# Shaping a helical minibinder against RuvC

The chemical problem at this site is how to cover exposed hydrophobic side chains while accommodating the polar groups among them. Methionine, tryptophan, proline and aliphatic residues lie beside arginines, a glutamate and stretches of accessible backbone, spread over both helices and loops. The target is the crossover junction endodeoxyribonuclease RuvC from Phycisphaerae, a member of the enzyme family that resolves Holliday junctions.

Target sequence: MRVLGIDPGLRLTGFGCVEGGTEPMSPPEFVDAGVVRLAPGSGPTPSVPTRLGELERDLTEIIKQNQPELIAIEALFSHPDHPFTAVQMAHARGVILLVAHRSGASIVELPPADVKRALTGSGQAKKGQIQASVARILGMNEVPKPADIADALAIAIAARWQALLPAGIRRPGVYDRPRC

Starting binder, 63 residues: MSEEDKEVMQAVLRMLKKFAKKNGIPVSPDASLEEIKKAFAPYPEFSNAYALIWIGEEYLARN

Computed backbone of the complex, before any changes:
């Protein structure tokens, strides 16, 4: 099973792809990872439509190259104190969902706590603990950088682990639309 | 515990025992979830086993 994890971001969107057997609890292997840069580090920030267009093009190519069976996105948590950030995140997530849908892959959204539990055994894990677990699980010599890559790989690892569980054990948050 | 929750718990225990056997961790065929948790305590690297143990504990807490 090949799984692509996506970490949406206002400036960077991270992606990570893993694969492995179909046995429950079987180990994942690294396939690919990287970032889609939505805003440069310096100079004017491109318009929202321009950034979304770039995200669409780059993500379409990433999906074509990786041929994932499952695409996973971390579930959105609203931050009442940051409504502009929430709106920008929702724009990026809309494009990601559309591109993923067009690919024909299955789509899941994972709560952040479920990602943390899958990677560390604790829903209270700190970001550094999750990133260290990614490196250990995938047999990497060092934590992947930038952090957006490690976070996207964590989402992919968690989604694969959950997808291999028998249906009666599945956690809430599987995103699968009924067909007409 | 409902019949559905009992079936989930049996599946959880079965998967954990299979995983323990594959990794050379001795666990009795009749081991409880708590006994399995103790058996995995020396092996913090098996995050997926701890995640499955946590799911089993959540099902127990529903009673």
């Amino acid at each position: 099973m090949r799984v692509l994890g996506i970490d949406p971001g206002l400036r960077l969107t991270g992606f990570g792809c893993v694969e492995g057997g179909t046995e429950p609890m079987s180990p994942p292997e690294f396939v690919d990872a990287g970032v889609v840069r939505l805003a440069p580090g310096s100079g004017p920030t491109p318009s929202v439509p321009t950034r979304l267009g770039e995200l669409e093009r780059d993500l379409t190519e990433i999906i074509k190259q990786n041929q994932p069976e499952l695409i996973a996105i971390e579930a959105l948590f609203s931050h009442p104190d940051h409504p502009f950030t929430a709106v920008q995140m929702a724009h990026a997530r809309g494009v990601i969902l559309l591109v993923a849908h067009r690919s024909g892959a299955s789509i899941v959204e994972l709560p952040p706590a479920d990602v943390k539990r899958a990677l560390t055994g604790s829903g209270q894990a700190k970001k550094g603990q999750i990133q260290a677990s990614v490196a250990r699980i995938l047999g990497m010599n060092e934590v992947p950088k930038p952090a957006d890559i490690a976070d996207a790989l964590a989402i992919a690892i968690a989604a694969r682990w959950q997808a291999l569980l028998p249906a009666g054990i599945r956690r809430p948050g599987v995103y699968d639309r009924p067909r007409c | 515990m409902s019949e559905e929750d009992k079936e989930v718990m049996q599946a959880v225990l079965r998967m954990l025992k299979k995983f323990a056997k594959k990794n050379g961790i001795p666990v009795s065929p009749d081991a409880s979830l708590e006994e399995i948790k103790k058996a995995f305590a020396p092996y913090p690297e098996f995050s997926n086993a701890y995640a499955l143990i946590w799911i089993g504990e959540e099902y127990l807490a529903r009673n």

All structures and binding outcomes here are computed predictions, and none comes from an assay.

The binder meets the target mainly through helices 1 and 3. Helix 1 lies against target residues E23 to M25 and L165 to I169, while helix 3 runs past target R117 to T120, M25 and W161. Each candidate is made from the running best, which is initially the starting design.

## Helix 3 along the target surface

Predicted binding with Y59→I holds about level, so the change is not kept. Binder Y59, near the end of helix 3, only grazes target G168, and isoleucine finds no lasting partner. Binder S47 gains a contact with target L119, but there seems to be little at stake at position 59 itself.

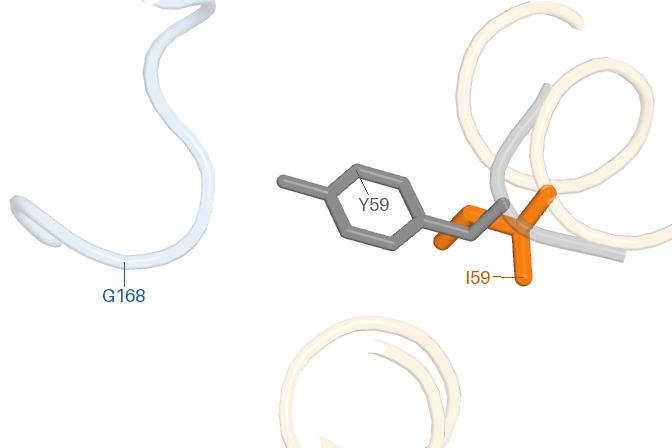
Y59→I beside target G168, with the old side chain in gray, the new one in orange and the target in blue. Throughout, dashed lines are the polar contacts of just the one model drawn; only those that persist from model to model count as bonds in the text.

The variant combining S47→G, N48→F and A51→H is predicted to bind worse and is dropped. In the running best, binder S47 hydrogen bonds to the backbone of target L119 and rests against T120. Binder N48 lies on target M25 and W161, and binder A51 also meets that tryptophan. The candidate cannot be placed reliably on the target. Losing a hydroxyl and introducing two rings could each disturb this surface, but their effects cannot be separated here.

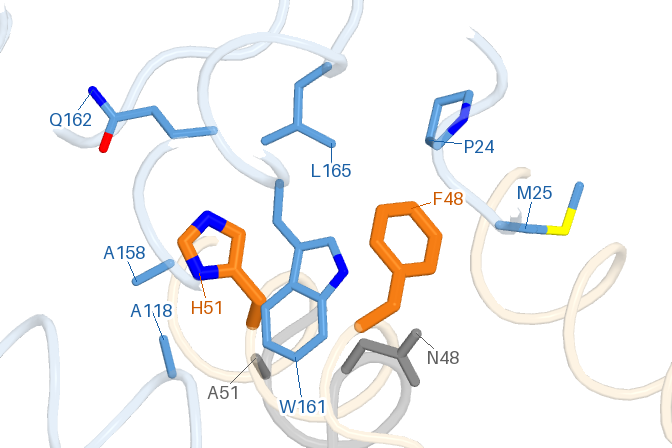
N48→F and A51→H, with target residues including M25, A118 and W161.

Consider W54→Q. Relative to the running best, modelled affinity is essentially unchanged, and tryptophan stays. Its ring lies against target R117. Glutamine preserves that contact and adds a hydrogen bond to the arginine, while binder V8 picks up target G168. The polar interaction may roughly repay the loss of aromatic surface.

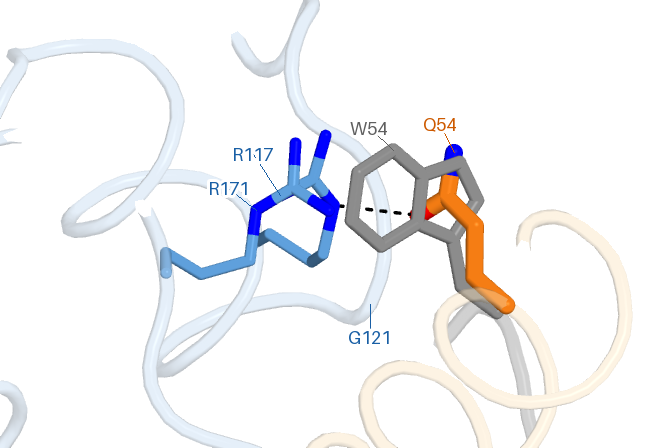
W54→Q with target R117, G121 and R171.

Compared with the running best, the S47→V candidate is predicted to bind worse and is set aside. Valine has no hydroxyl to donate a hydrogen bond to the backbone of target L119, and it brings a branched side chain close to T120. Either could matter, though with no dependable model of the bound candidate this remains an inference.

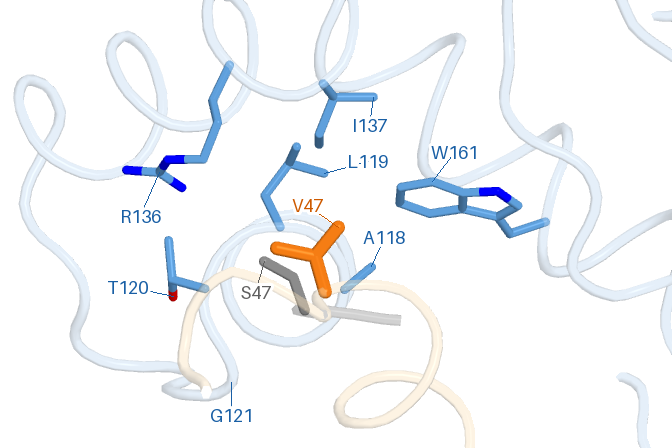
S47→V with target A118 to G121, R136, I137 and W161.

## Helix 1 between the target's prolines

Predicted binding with M15→I improves greatly, and this candidate becomes the running best. Binder M15 touches target P24, L165 and P166. Isoleucine keeps both prolines and exchanges L165 for M25, while binder L52 now meets target L165. Isoleucine is shorter and less flexible than methionine, so it may cost less to fix in place and may let both helices settle more favorably.

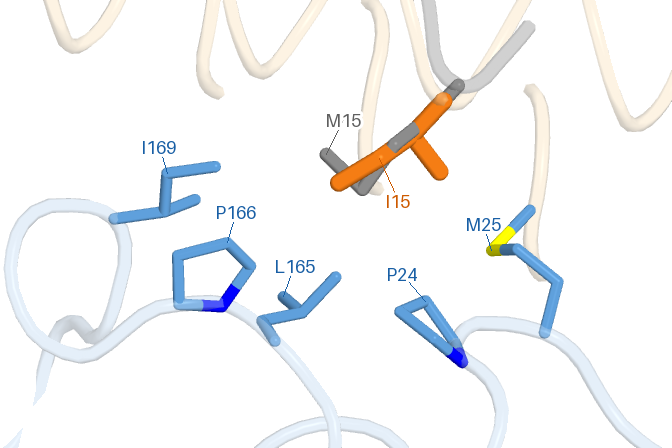
M15→I among target P24, M25, L165, P166 and I169.

## The inner face and far end of helix 3

The S47→L variant is expected to bind far worse and is dropped. In the new running best, binder S47 hydrogen bonds to the backbones of target A118 and L119 and sits against L119 and T120. No convincing bound arrangement emerges with leucine. Because leucine is comfortable in helices, the likelier fault, shared with valine, is nonpolar bulk where the target's backbone needs a polar partner.

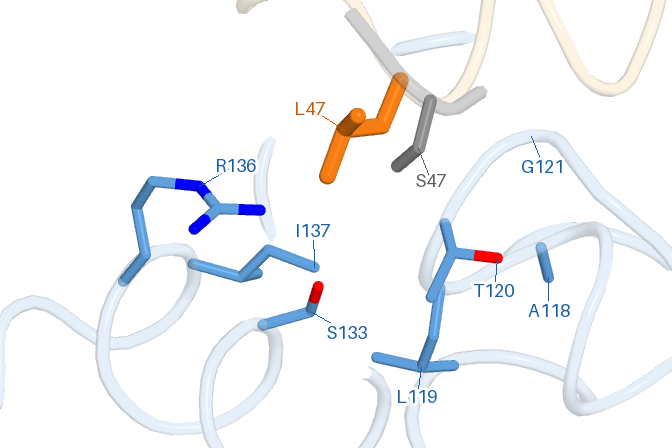
S47→L with target A118 to G121, S133, R136 and I137.

Consider A51→V. Computed affinity falls sharply, and alanine is retained. Its methyl group sits against target R117 and W161, whereas the valine candidate has no reliable placement. Two extra methyl groups may hold the helix off the target, and valine's lower helix propensity could add to the cost.

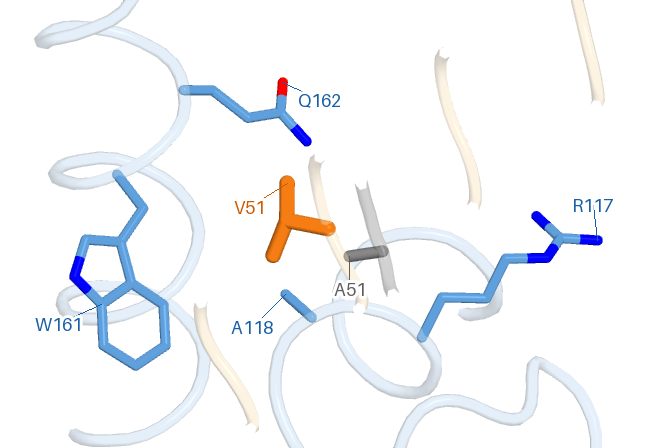
A51→V with target R117, A118, W161 and Q162.

Set against the running best, L52→F is judged far worse in predicted binding and is not kept. Binder L52 rests on target L165, and the model cannot say with confidence where the phenylalanine version sits. Both residues are hydrophobic, which suggests that the trouble is the size or shape of the rigid ring.

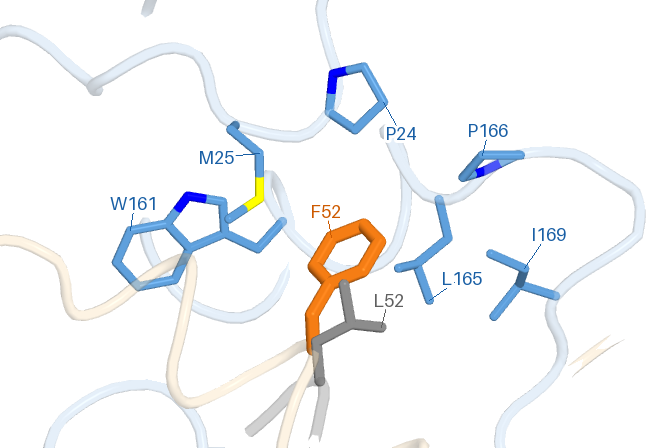
L52→F with target residues including M25, W161, L165 and I169.

Predicted binding with Y50→H, W54→Y and Y59→I improves, and all three changes enter the running best. Binder position 50 only brushes target G121, before and after. At 54, tryptophan reaches target R117 and R171, while tyrosine keeps only R117. Binder Y59, which in this background hydrogen bonds to the backbone of target G168, gives way to an isoleucine with no stable contact. These contacts do not explain the gain, and no single change can take the credit. Y59→I was neutral alone, but that was in the starting design.

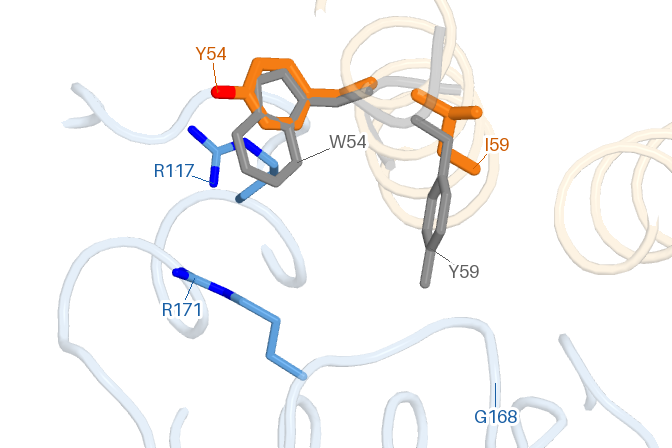
W54→Y and Y59→I with target R117, G168 and R171.

## Around target M25 and A118

The F19→M variant is predicted to bind far worse and is discarded. Binder F19, on helix 1, lays its ring against target M25, a common and favorable pairing of an aromatic face with a sulfur-containing side chain. The methionine candidate yields no trustworthy complex. A flexible chain probably cannot replace that broad, flat surface.

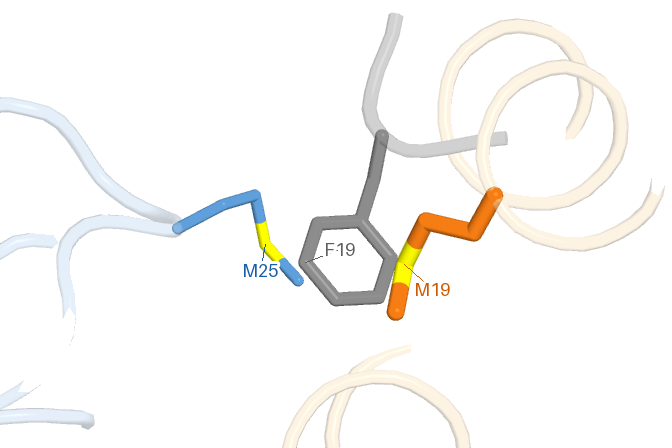
F19→M beside target M25.

Consider S47→I, Y54→N and I55→F together. Modelled affinity is much lower, so the running best stands. The changes affect the serine's hydrogen bonds to target A118 and L119, the tyrosine's contact with target R117, and the contact of binder I55 with target I169. What replaces them is unknown, since the bound geometry is uncertain. The single changes at 47 make that position a suspect, but the other two may contribute.

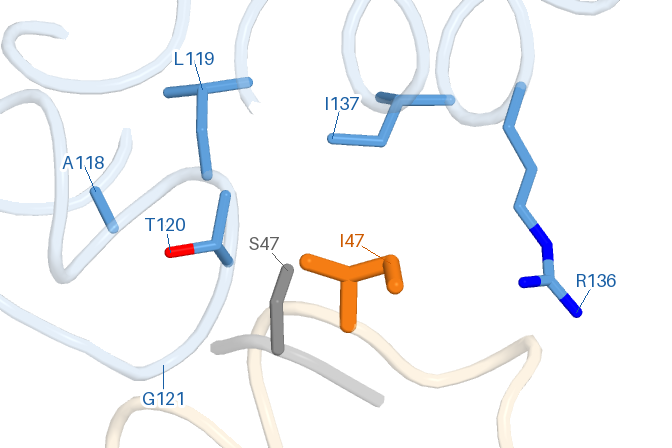
S47→I with target A118 to G121, R136 and I137.

Weighed against the running best, N48→Y comes out far worse in computed binding and is rejected. Binder N48 lies on target M25 and W161, and tyrosine keeps both while extending to A118 and I157. Binder L52 also gains target M25 and W161, but binder I15 loses target P24. The added contacts do not account for the result. Perhaps the ring shifts the binder at the expense of helix 1, or buries its hydroxyl without a partner.

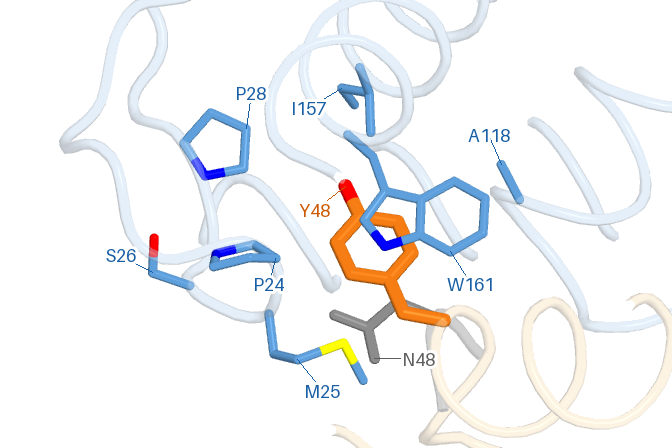
N48→Y with target residues including P24, M25, A118, I157 and W161.

## The G168 to R171 edge and the M25 loop

Predicted binding with V8→N improves, and the change is carried forward. Binder V8, on helix 1, touches target G168 and I169. Asparagine keeps both contacts and adds a hydrogen bond to the backbone of G168, although binder I55 loses its contact with target I169. Glycine leaves its backbone unusually accessible, and a short amide that can reach it is a plausible source of the gain.

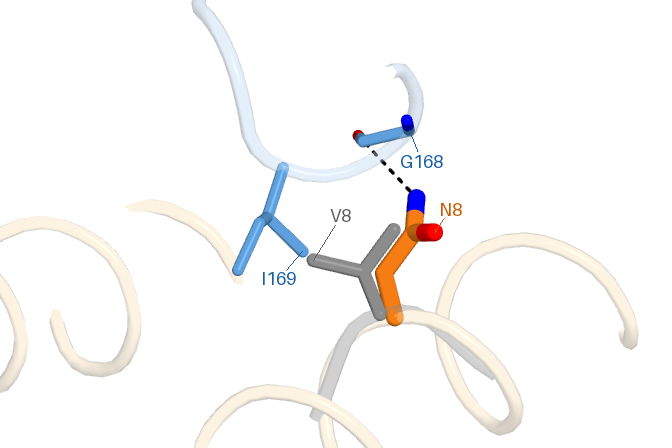
V8→N beside target G168 and I169.

The variant with L52→G, Y54→T and E58→L is expected to bind far worse and is dropped. In the running best, binder L52 only skims target M25, W161, L165 and I169. Binder Y54 lies on target R117, and binder E58 forms a salt bridge with target R171. The candidate cannot be positioned with any certainty. It loses a ring and a charge and puts a flexible glycine inside a helix, and any of these could be responsible.

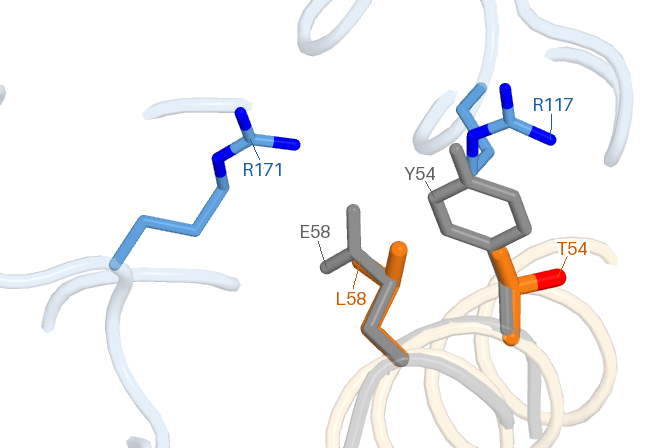
Y54→T and E58→L, overlaid on the earlier design's pose, with target R117 and R171.

Consider F19→Y. Predicted affinity is about the same as that of the running best, so phenylalanine remains. Both rings lie against target M25. Taken with the methionine result, this suggests that the aromatic face matters and the added hydroxyl makes little difference.

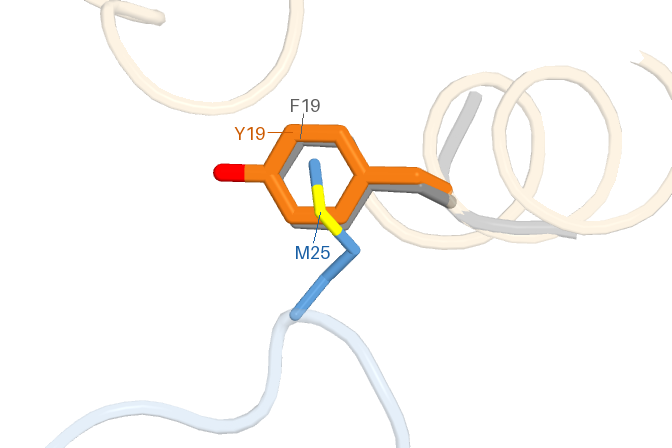
F19→Y beside target M25.

## The interface as a whole

The best design overall carries V8→N, M15→I, Y50→H, W54→Y and Y59→I. It is predicted to bind far better than the start, and its interface is modelled with confidence.

Final sequence: MSEEDKENMQAVLRILKKFAKKNGIPVSPDASLEEIKKAFAPYPEFSNAHALIYIGEEILARN

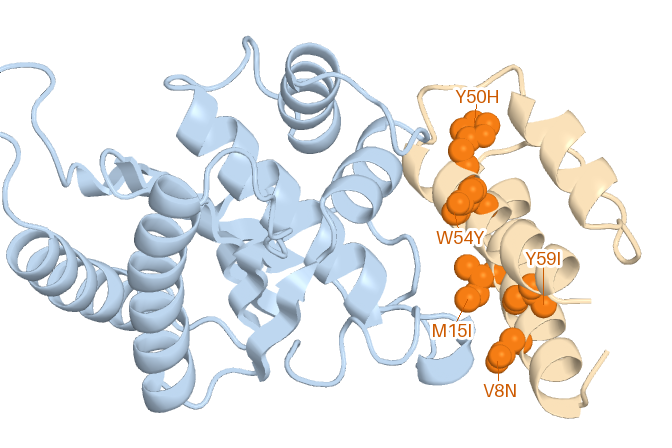
The final complex, with the target in pale blue, the binder in pale orange and side chains that differ from the start as orange spheres.

On helix 1, the predictions favor a compact, branched hydrophobe at 15 against target P24, M25 and P166, an aromatic ring at 19 over target M25, and a short amide at 8 for the backbone of target G168. Binder V12 on target I169 and the salt bridge from binder K18 to target E23 complete this face. Neither is varied here, nor is binder E45, the loop residue whose backbone bonds to target R136.

On helix 3, they favor small side chains close to the target: serine at 47 for the backbone of target A118 and L119, then asparagine at 48 and alanine at 51 beside target W161. Leucine is preferred to phenylalanine at 52. Position 54 appears more tolerant, with tryptophan, glutamine and tyrosine all meeting target R117, while 50 and 59 make little direct contact. Binder E58 pairs with target R171, though its contribution is not isolated. The changes to avoid, according to the predictions, are replacing the hydroxyl at 47 with nonpolar bulk, enlarging 48, 51 or 52, and giving up the ring at 19.